# Designing a minibinder for Streptomyces RidA

The target is the enamine deaminase RidA from Streptomyces.

Target sequence: MERTAVNPVTWSVEMGFNQGEVVSGHTRTLYISGQTAMNADGKPQHDGDMPAQLALSVGNLEAVLGEAGMSLAHLVRLNVYTTDVDLVFQHYGVLAARLGAAGVAPTTTMLGVTRLAIPGQMVELEGTAVA

Starting binder sequence: SYKVNLLIAPIKSVMEELKKIDTVNALKGLIKFMILAAHLLGAPDFEAELKELLREVNEGRKTFEEYKQKFKEIQEKGLAAQEAKARQ

Here is the predicted structure of the unmutated complex.
Amino acid sequence: MERTAVNPVTWSVEMGFNQGEVVSGHTRTLYISGQTAMNADGKPQHDGDMPAQLALSVGNLEAVLGEAGMSLAHLVRLNVYTTDVDLVFQHYGVLAARLGAAGVAPTTTMLGVTRLAIPGQMVELEGTAVA
Amino acid sequence: SYKVNLLIAPIKSVMEELKKIDTVNALKGLIKFMILAAHLLGAPDFEAELKELLREVNEGRKTFEEYKQKFKEIQEKGLAAQEAKARQ
Repeated sequence: MERTAVNPVTWSVEMGFNQGEVVSGHTRTLYISGQTAMNADGKPQHDGDMPAQLALSVGNLEAVLGEAGMSLAHLVRLNVYTTDVDLVFQHYGVLAARLGAAGVAPTTTMLGVTRLAIPGQMVELEGTAVA
Repeated sequence: SYKVNLLIAPIKSVMEELKKIDTVNALKGLIKFMILAAHLLGAPDFEAELKELLREVNEGRKTFEEYKQKFKEIQEKGLAAQEAKARQ
């Protein structure tokens, strides 16, 4: 498997993401449903607590990756949906540290949305991974 | 007139995360995020210091603890500058 960064401009590289990425020679693609701060029984947690919701959402993303025999190192695409972009930005360090520890810089989009599907959830992570 | 400085909270939050990490790669993740935040929120002197630190970390001539301490010092300087700006 080969992963090739595509950067017609380079300003984002030192900010933790590539402008694009070509993936070739991989044999498995994992499409991950949006992960929010849900516990194992499917009950939303941490209402009103963005850092706790972000941490659990990342943990749930990692659990799906782990069940597929992958890790954050296999992540090639990340979407961040939130009801409060400034608040996620305030607490993004937990995700940034975990992506850094995994040595990965997935192509990333962050968007503000009016609401998430699950009441009380303020952040949702959608990933795509390859191996 | 008083202005809310959106960079103060990310700096403080990253300083708390810095206490929890133990690898150079995790440190790089935090530095890169702070470069992004400094860029988007218009702090070019702070951004430049962070970029220089990232280059030093990539060269790998010092220990993790030395880089962690330097990052903390840059963050403290940046925080003081943003807090001073907010008081104007």

All structures and binding outcomes here are predictions, made by evaluating computer models of the interface, and none has been measured.

## 1. What does A37→P do in the binder's second helix?

The mutant is predicted to bind worse than the starting design. Alanine rests against the target's F89, whereas proline only grazes F89 and Y92, although the binder's P10 picks up a contact with F89. Proline lacks the backbone NH that a helix uses for hydrogen bonding, so it may distort this stretch of the binding surface. The starting sequence remains the working design.

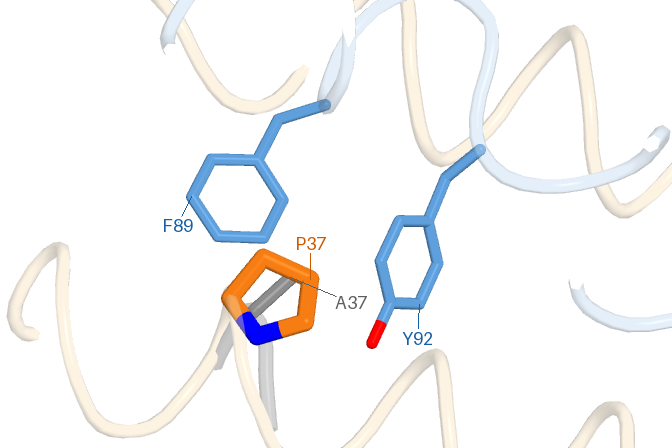
A37→P near target F89 and Y92, with the old side chain in gray, the new one in orange and target residues in blue. Here and below, any dashes link polar atoms that lie close in one sampled model; a bond that most other predictions lack is treated as absent in the text.

## 2. How does L40→N fare, a turn farther along?

It is predicted to bind about as well as the working design. Leucine lies against the ring of the target's F89, and the polar asparagine hardly reaches it. Other binder residues also meet F89, which may make this particular contact dispensable. L40 stays.

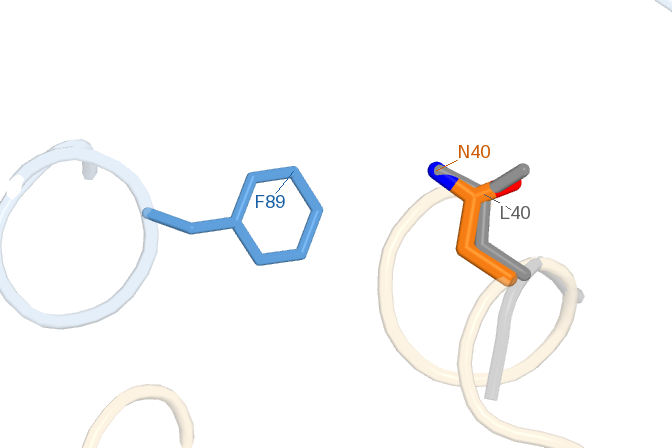
L40→N beside target F89.

## 3. What happens with S13→A in the first helix?

This mutant is a better predicted binder. Serine donates a hydrogen bond to the backbone of the target's Q90, while alanine has no hydroxyl and just brushes Q90 and H91. The contacts alone do not explain the gain. Alanine favors a helix more than serine does, and the lost bond may not have repaid the cost of taking the hydroxyl away from water. S13→A enters the working design.

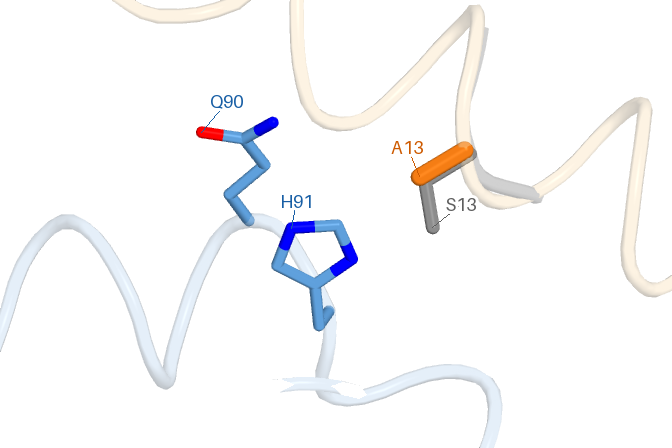
S13→A beside target Q90 and H91.

## 4. Does E65→Q matter in the fourth helix?

Predicted binding is essentially unchanged. Glutamine removes a negative charge while keeping nearly the same shape, and neither side chain makes a lasting contact with the target. The working design keeps E65.

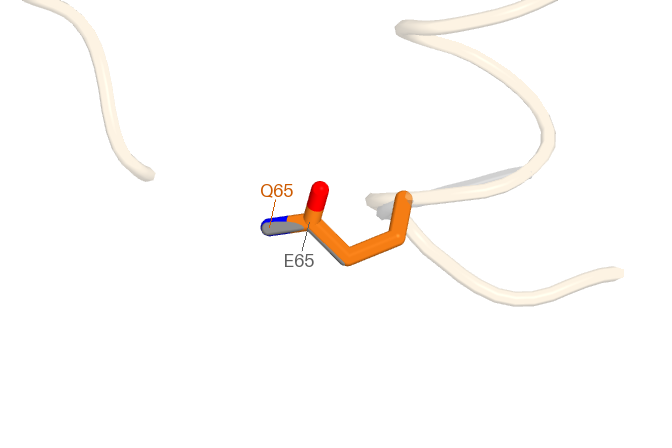
E65→Q, with no target residue close enough to be drawn.

## 5. What about E59→A in the third helix?

The mutant is an equally good predicted binder, or nearly so. Position 59 stays clear of the target with either residue. The binder's nearby R55 gains a salt bridge to the target's E14, but that brings no evident advantage, and the change is not kept.

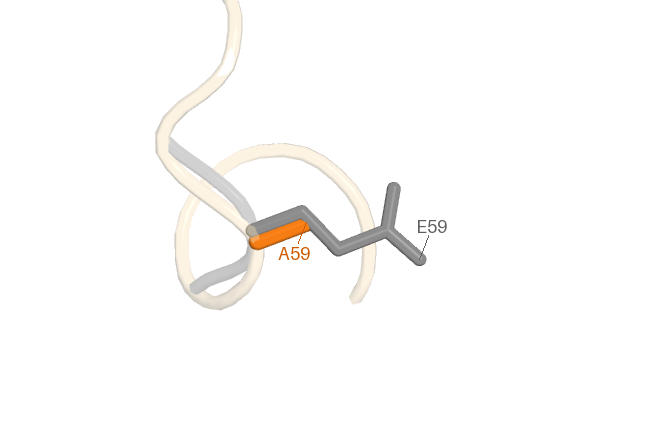
E59→A, with no target residue near enough to show.

## 6. How does the binder respond to V14→N?

It is predicted to bind much as before. In the binder's first helix, valine only skims the target's G93, and asparagine does the same, while the binder's F33 gains a contact with that glycine. So light a touch apparently accommodates either a hydrophobic or a polar group. Valine is retained.

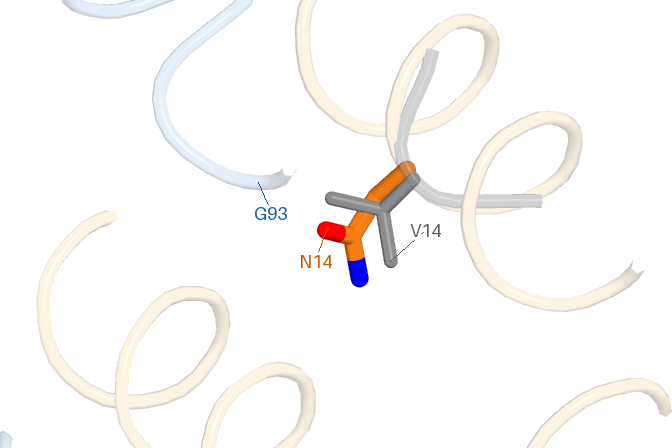
The binder's V14→N near target G93.

## 7. What follows from F33→L in the second helix?

The result is a poorer predicted binder. Phenylalanine nestles against the target's F89, Y92 and A96. Leucine reaches the same residues, and the binder's A26 adds a contact with target A97, so no lost partner accounts for the drop. A likely reason is shape: a flat ring may fit against the target's aromatic side chains more closely than a branched aliphatic group can. F33 stays.

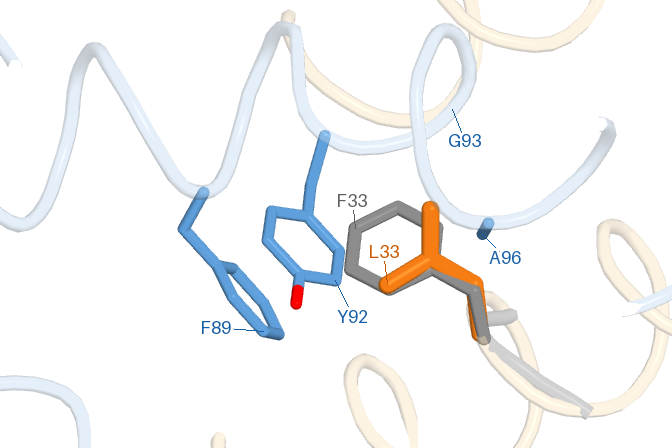
F33→L among target F89, Y92, G93 and A96.

## 8. What is the effect of P10→V in the first helix?

The mutant is predicted to bind better. Proline leans on the target's Q90, while valine meets F89, giving a hydrophobic side chain a hydrophobic partner. Near the start of the helix, the binder's Y2 also comes to lie against target D86 and hydrogen bonds to it.

Valine restores a backbone NH as well, so the gain could come from a more regular helix, from the F89 contact, or from both. The working design now carries S13→A + P10→V.

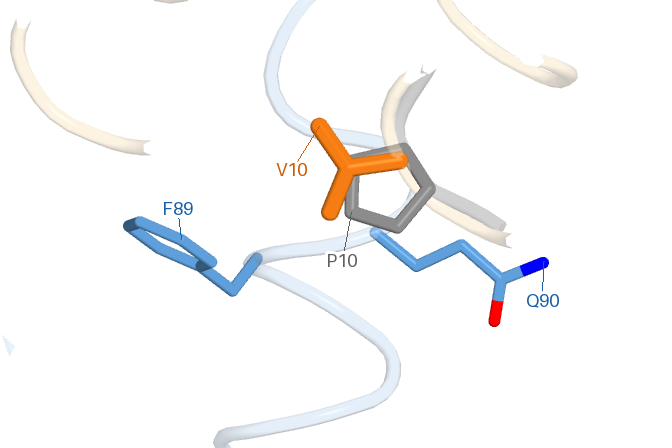
P10→V beside target F89 and Q90.

## 9. Where does Y2→F leave the binder?

It is predicted to bind about equally well. Phenylalanine keeps the ring against the target's D86 but lacks the hydroxyl that makes the hydrogen bond. That bond seems to add little, perhaps because water can satisfy both partners just as well. The working design keeps tyrosine.

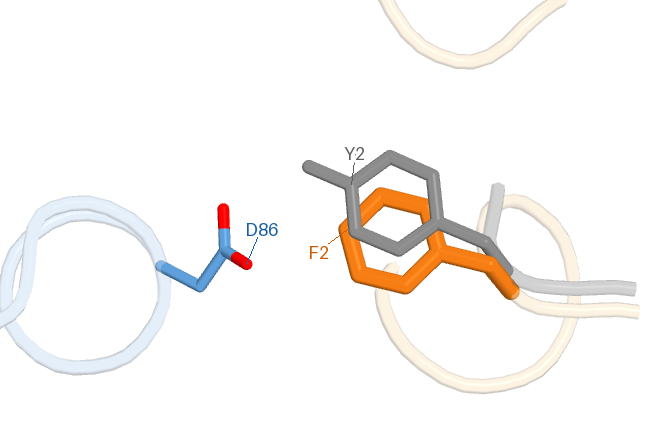
Y2→F beside target D86.

## 10. Does I21→V make a difference?

There is no real change in predicted binding. This residue sits in the loop between the binder's first two helices and has only a glancing contact with the target's A97. Valine, one carbon smaller, touches it just as lightly, so there is probably little to lose. I21 remains.

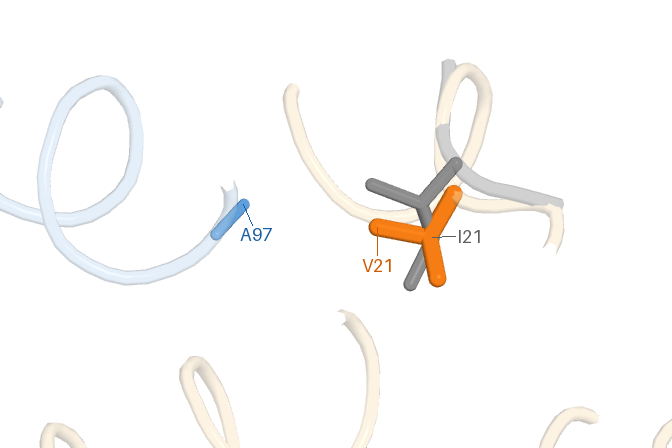
I21→V near target A97.

## 11. How does F33→H compare with the working design?

The two are roughly equal as predicted binders. Histidine keeps the contacts with the target's F89 and Y92, gives up the one with A96 and adds a hydrogen bond to the backbone of F89. The binder's A26 also gains a contact with target A97.

Since leucine is predicted to bind worse here, the position appears to value a flat aromatic ring over hydrophobicity alone, though the new hydrogen bond may also compensate for histidine's smaller size. The change is not carried forward.

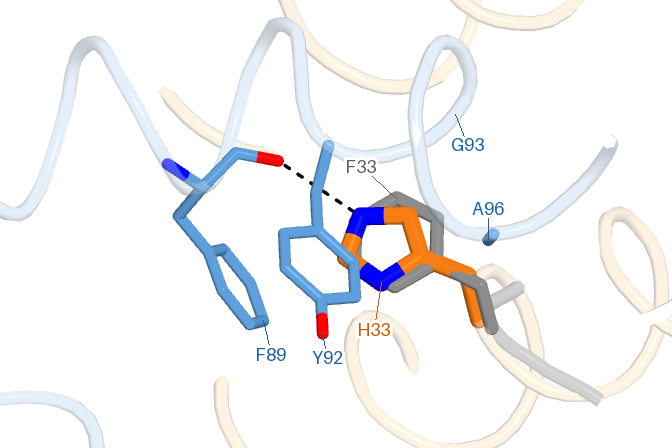
F33→H among target F89, Y92, G93 and A96.

## 12. What comes of L30→R in the second helix?

This mutant is predicted to bind far worse. Leucine covers the target's G93 and A97, small residues that leave room for close approach to their helix. Arginine still touches both and hydrogen bonds to the backbone of G93, but the surrounding contacts shift. The binder's E17 loses target G93 and its N25 loses target A101, while its A26 gains A97 and its F33 gains G93.

A long, charged side chain is probably costly to bury on this nonpolar patch, and it may push its neighbors out of place. L30 stays.

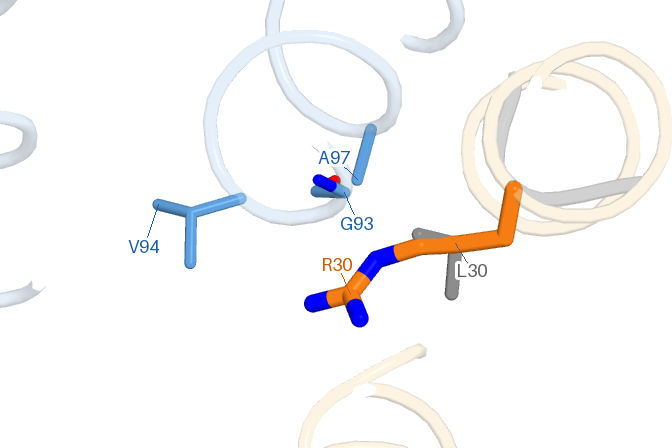
L30→R against target G93, V94 and A97.

## 13. And H39→S, farther along that helix?

Predicted binding stays about level. Histidine lies against the target's M15, which the short serine scarcely reaches, and the binder's K51 gains a salt bridge to target E14. Either the histidine contact is minor or the new pairing offsets its loss. The working design keeps H39.

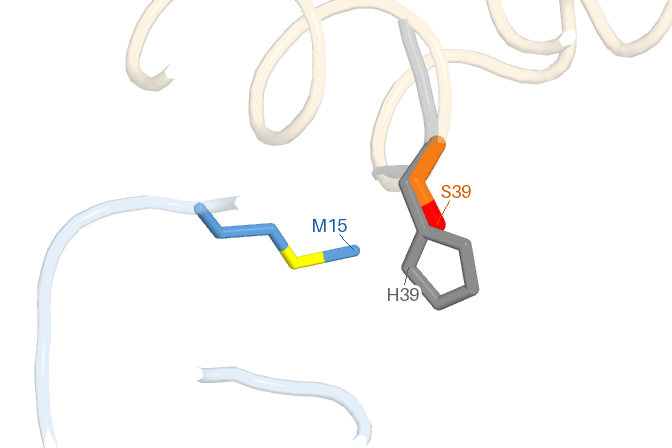
H39→S beside target M15.

## 14. What does T23→D do in the loop after the first helix?

The mutant is predicted to bind about the same. Threonine and aspartate both only brush the target's A101, and the binder's A26 gains a contact with target A97. The added charge can probably stay in water at this edge of the interface. T23 is retained.

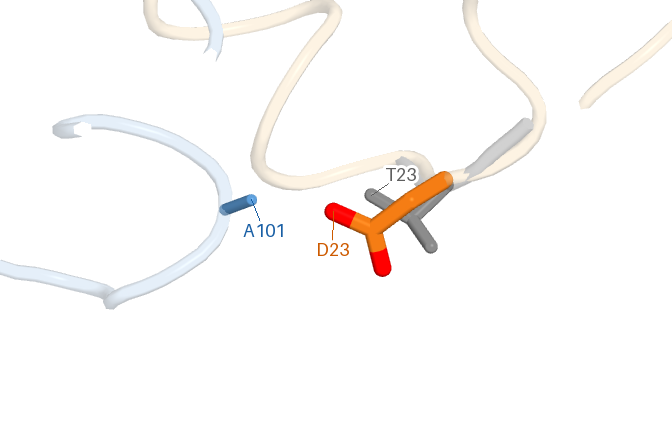
T23→D near target A101.

## 15. How does K32→N turn out?

It is neither a clearly better nor a clearly poorer predicted binder. From the second helix, lysine lies along the target's E14, M15 and G16. Asparagine preserves those contacts and adds a hydrogen bond to the backbone of E14, while the binder's K51 and R55 form salt bridges with that glutamate. These polar links may largely replace interactions with water, leaving little net gain. K32 stays.

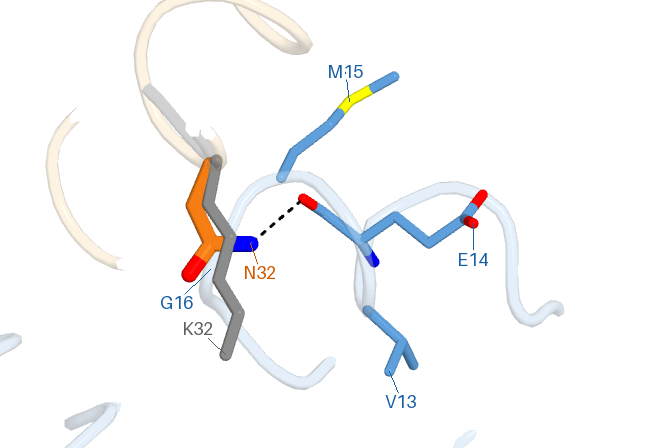
K32→N alongside target V13, E14, M15 and G16.

## 16. What is the result of L36→W?

The mutant is predicted to bind about as well as the working design. Leucine, in the second helix, spans the target's M15 and F89. Tryptophan holds both and extends to F17 and Y92. There is evidently room in the model for a large ring, but the cost of fitting it may cancel the benefit of covering more surface. Leucine is kept.

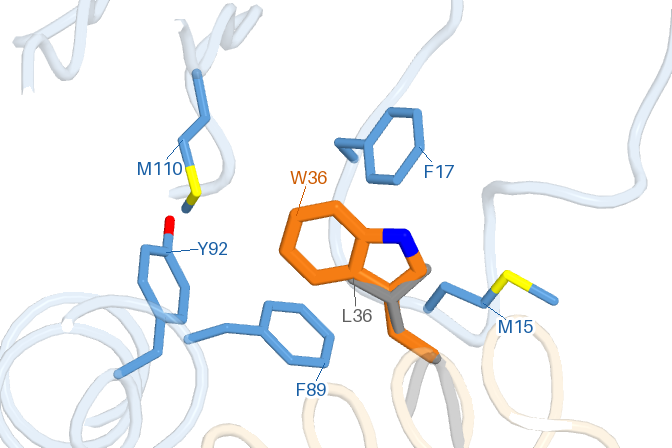
L36→W among target M15, F17, F89, Y92 and M110.

## 17. What happens with Y2→D?

This is a comparable predicted binder. Tyrosine's ring contact and hydrogen bond with the target's D86 both disappear, and aspartate, which shares the charge of D86, finds no stable partner on the target. Together with Y2→F, this suggests that position 2 contributes little, and that its contact is unlikely to explain the gain from P10→V. Y2 remains.

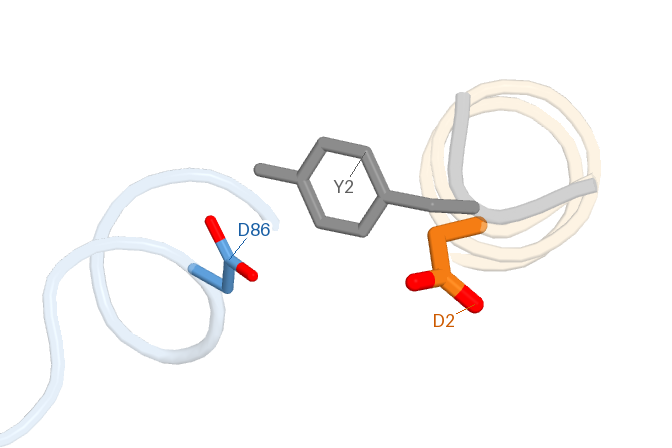
Y2→D with target D86.

## 18. How does L54→A fare in the third helix?

Predicted binding hardly moves. Leucine touches the target's E14, while alanine is too short to keep hold of it, and the binder's K51 gains a salt bridge to the same glutamate. A hydrophobic contact with a charged residue may be worth little, or the bridge may make up for it. The change is left out.

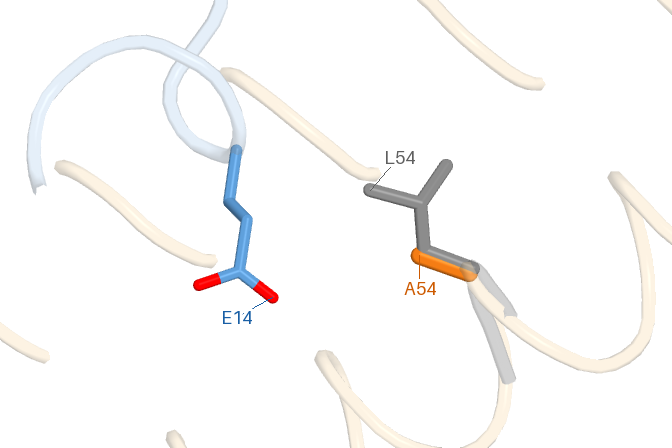
L54→A near target E14.

## 19. What does L6→V do in the first helix?

The mutant is predicted to bind worse. Leucine rests against the target's D86, and the shorter valine loses steady contact with the target altogether. Valine also branches close to the backbone and suits a helix less well, so reach and helix stability could both contribute. The working design keeps L6.

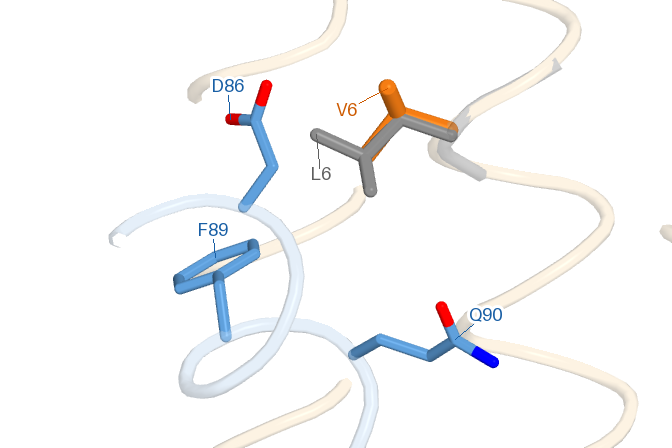
L6→V near target D86, F89 and Q90.

## Which design comes out on top?

The best design carries P10→V + S13→A, both in the first helix. It is predicted to bind far better than the starting design, and its interface is modelled with confidence.

Final binder sequence: SYKVNLLIAVIKAVMEELKKIDTVNALKGLIKFMILAAHLLGAPDFEAELKELLREVNEGRKTFEEYKQKFKEIQEKGLAAQEAKARQ

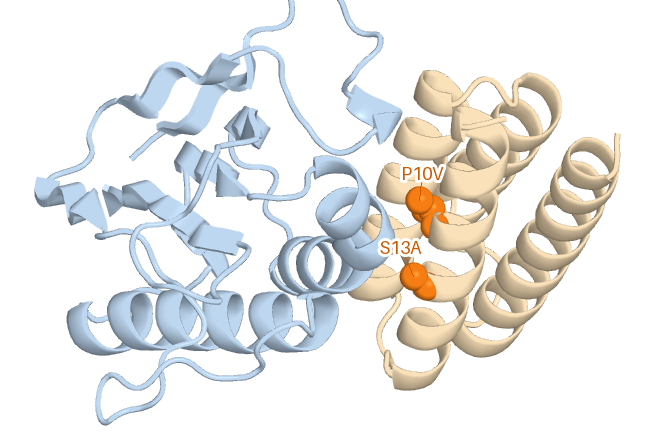
The whole final complex, with the target in pale blue, the binder in pale orange and the side chains that differ from the start as orange spheres.

## What does this target want from a binder?

The predictions favor close, mostly nonpolar packing along the target's helical surface from D86 to A101, especially around F89, Y92, G93 and A97. On the binder's second helix, they favor leucine at 30 over the target's G93 and A97, a flat aromatic ring at 33 against F89 and Y92, and alanine over proline at 37. On the first helix, they favor leucine at 6 beside target D86, valine at 10 against F89 and alanine at 13 next to Q90.

The binder's contacts around target E14 and M15 are more forgiving. Binder positions 32, 36, 39 and 54 each accept a quite different side chain, as do 2 and 40 elsewhere on the interface. Extra hydrogen bonds, salt bridges or bulk at these sites bring no clear predicted gain.

The changes to avoid, by these predictions, are arginine at 30 above all, then proline within the contacting helices, leucine in place of the ring at 33, and shortening the leucine at 6 to valine.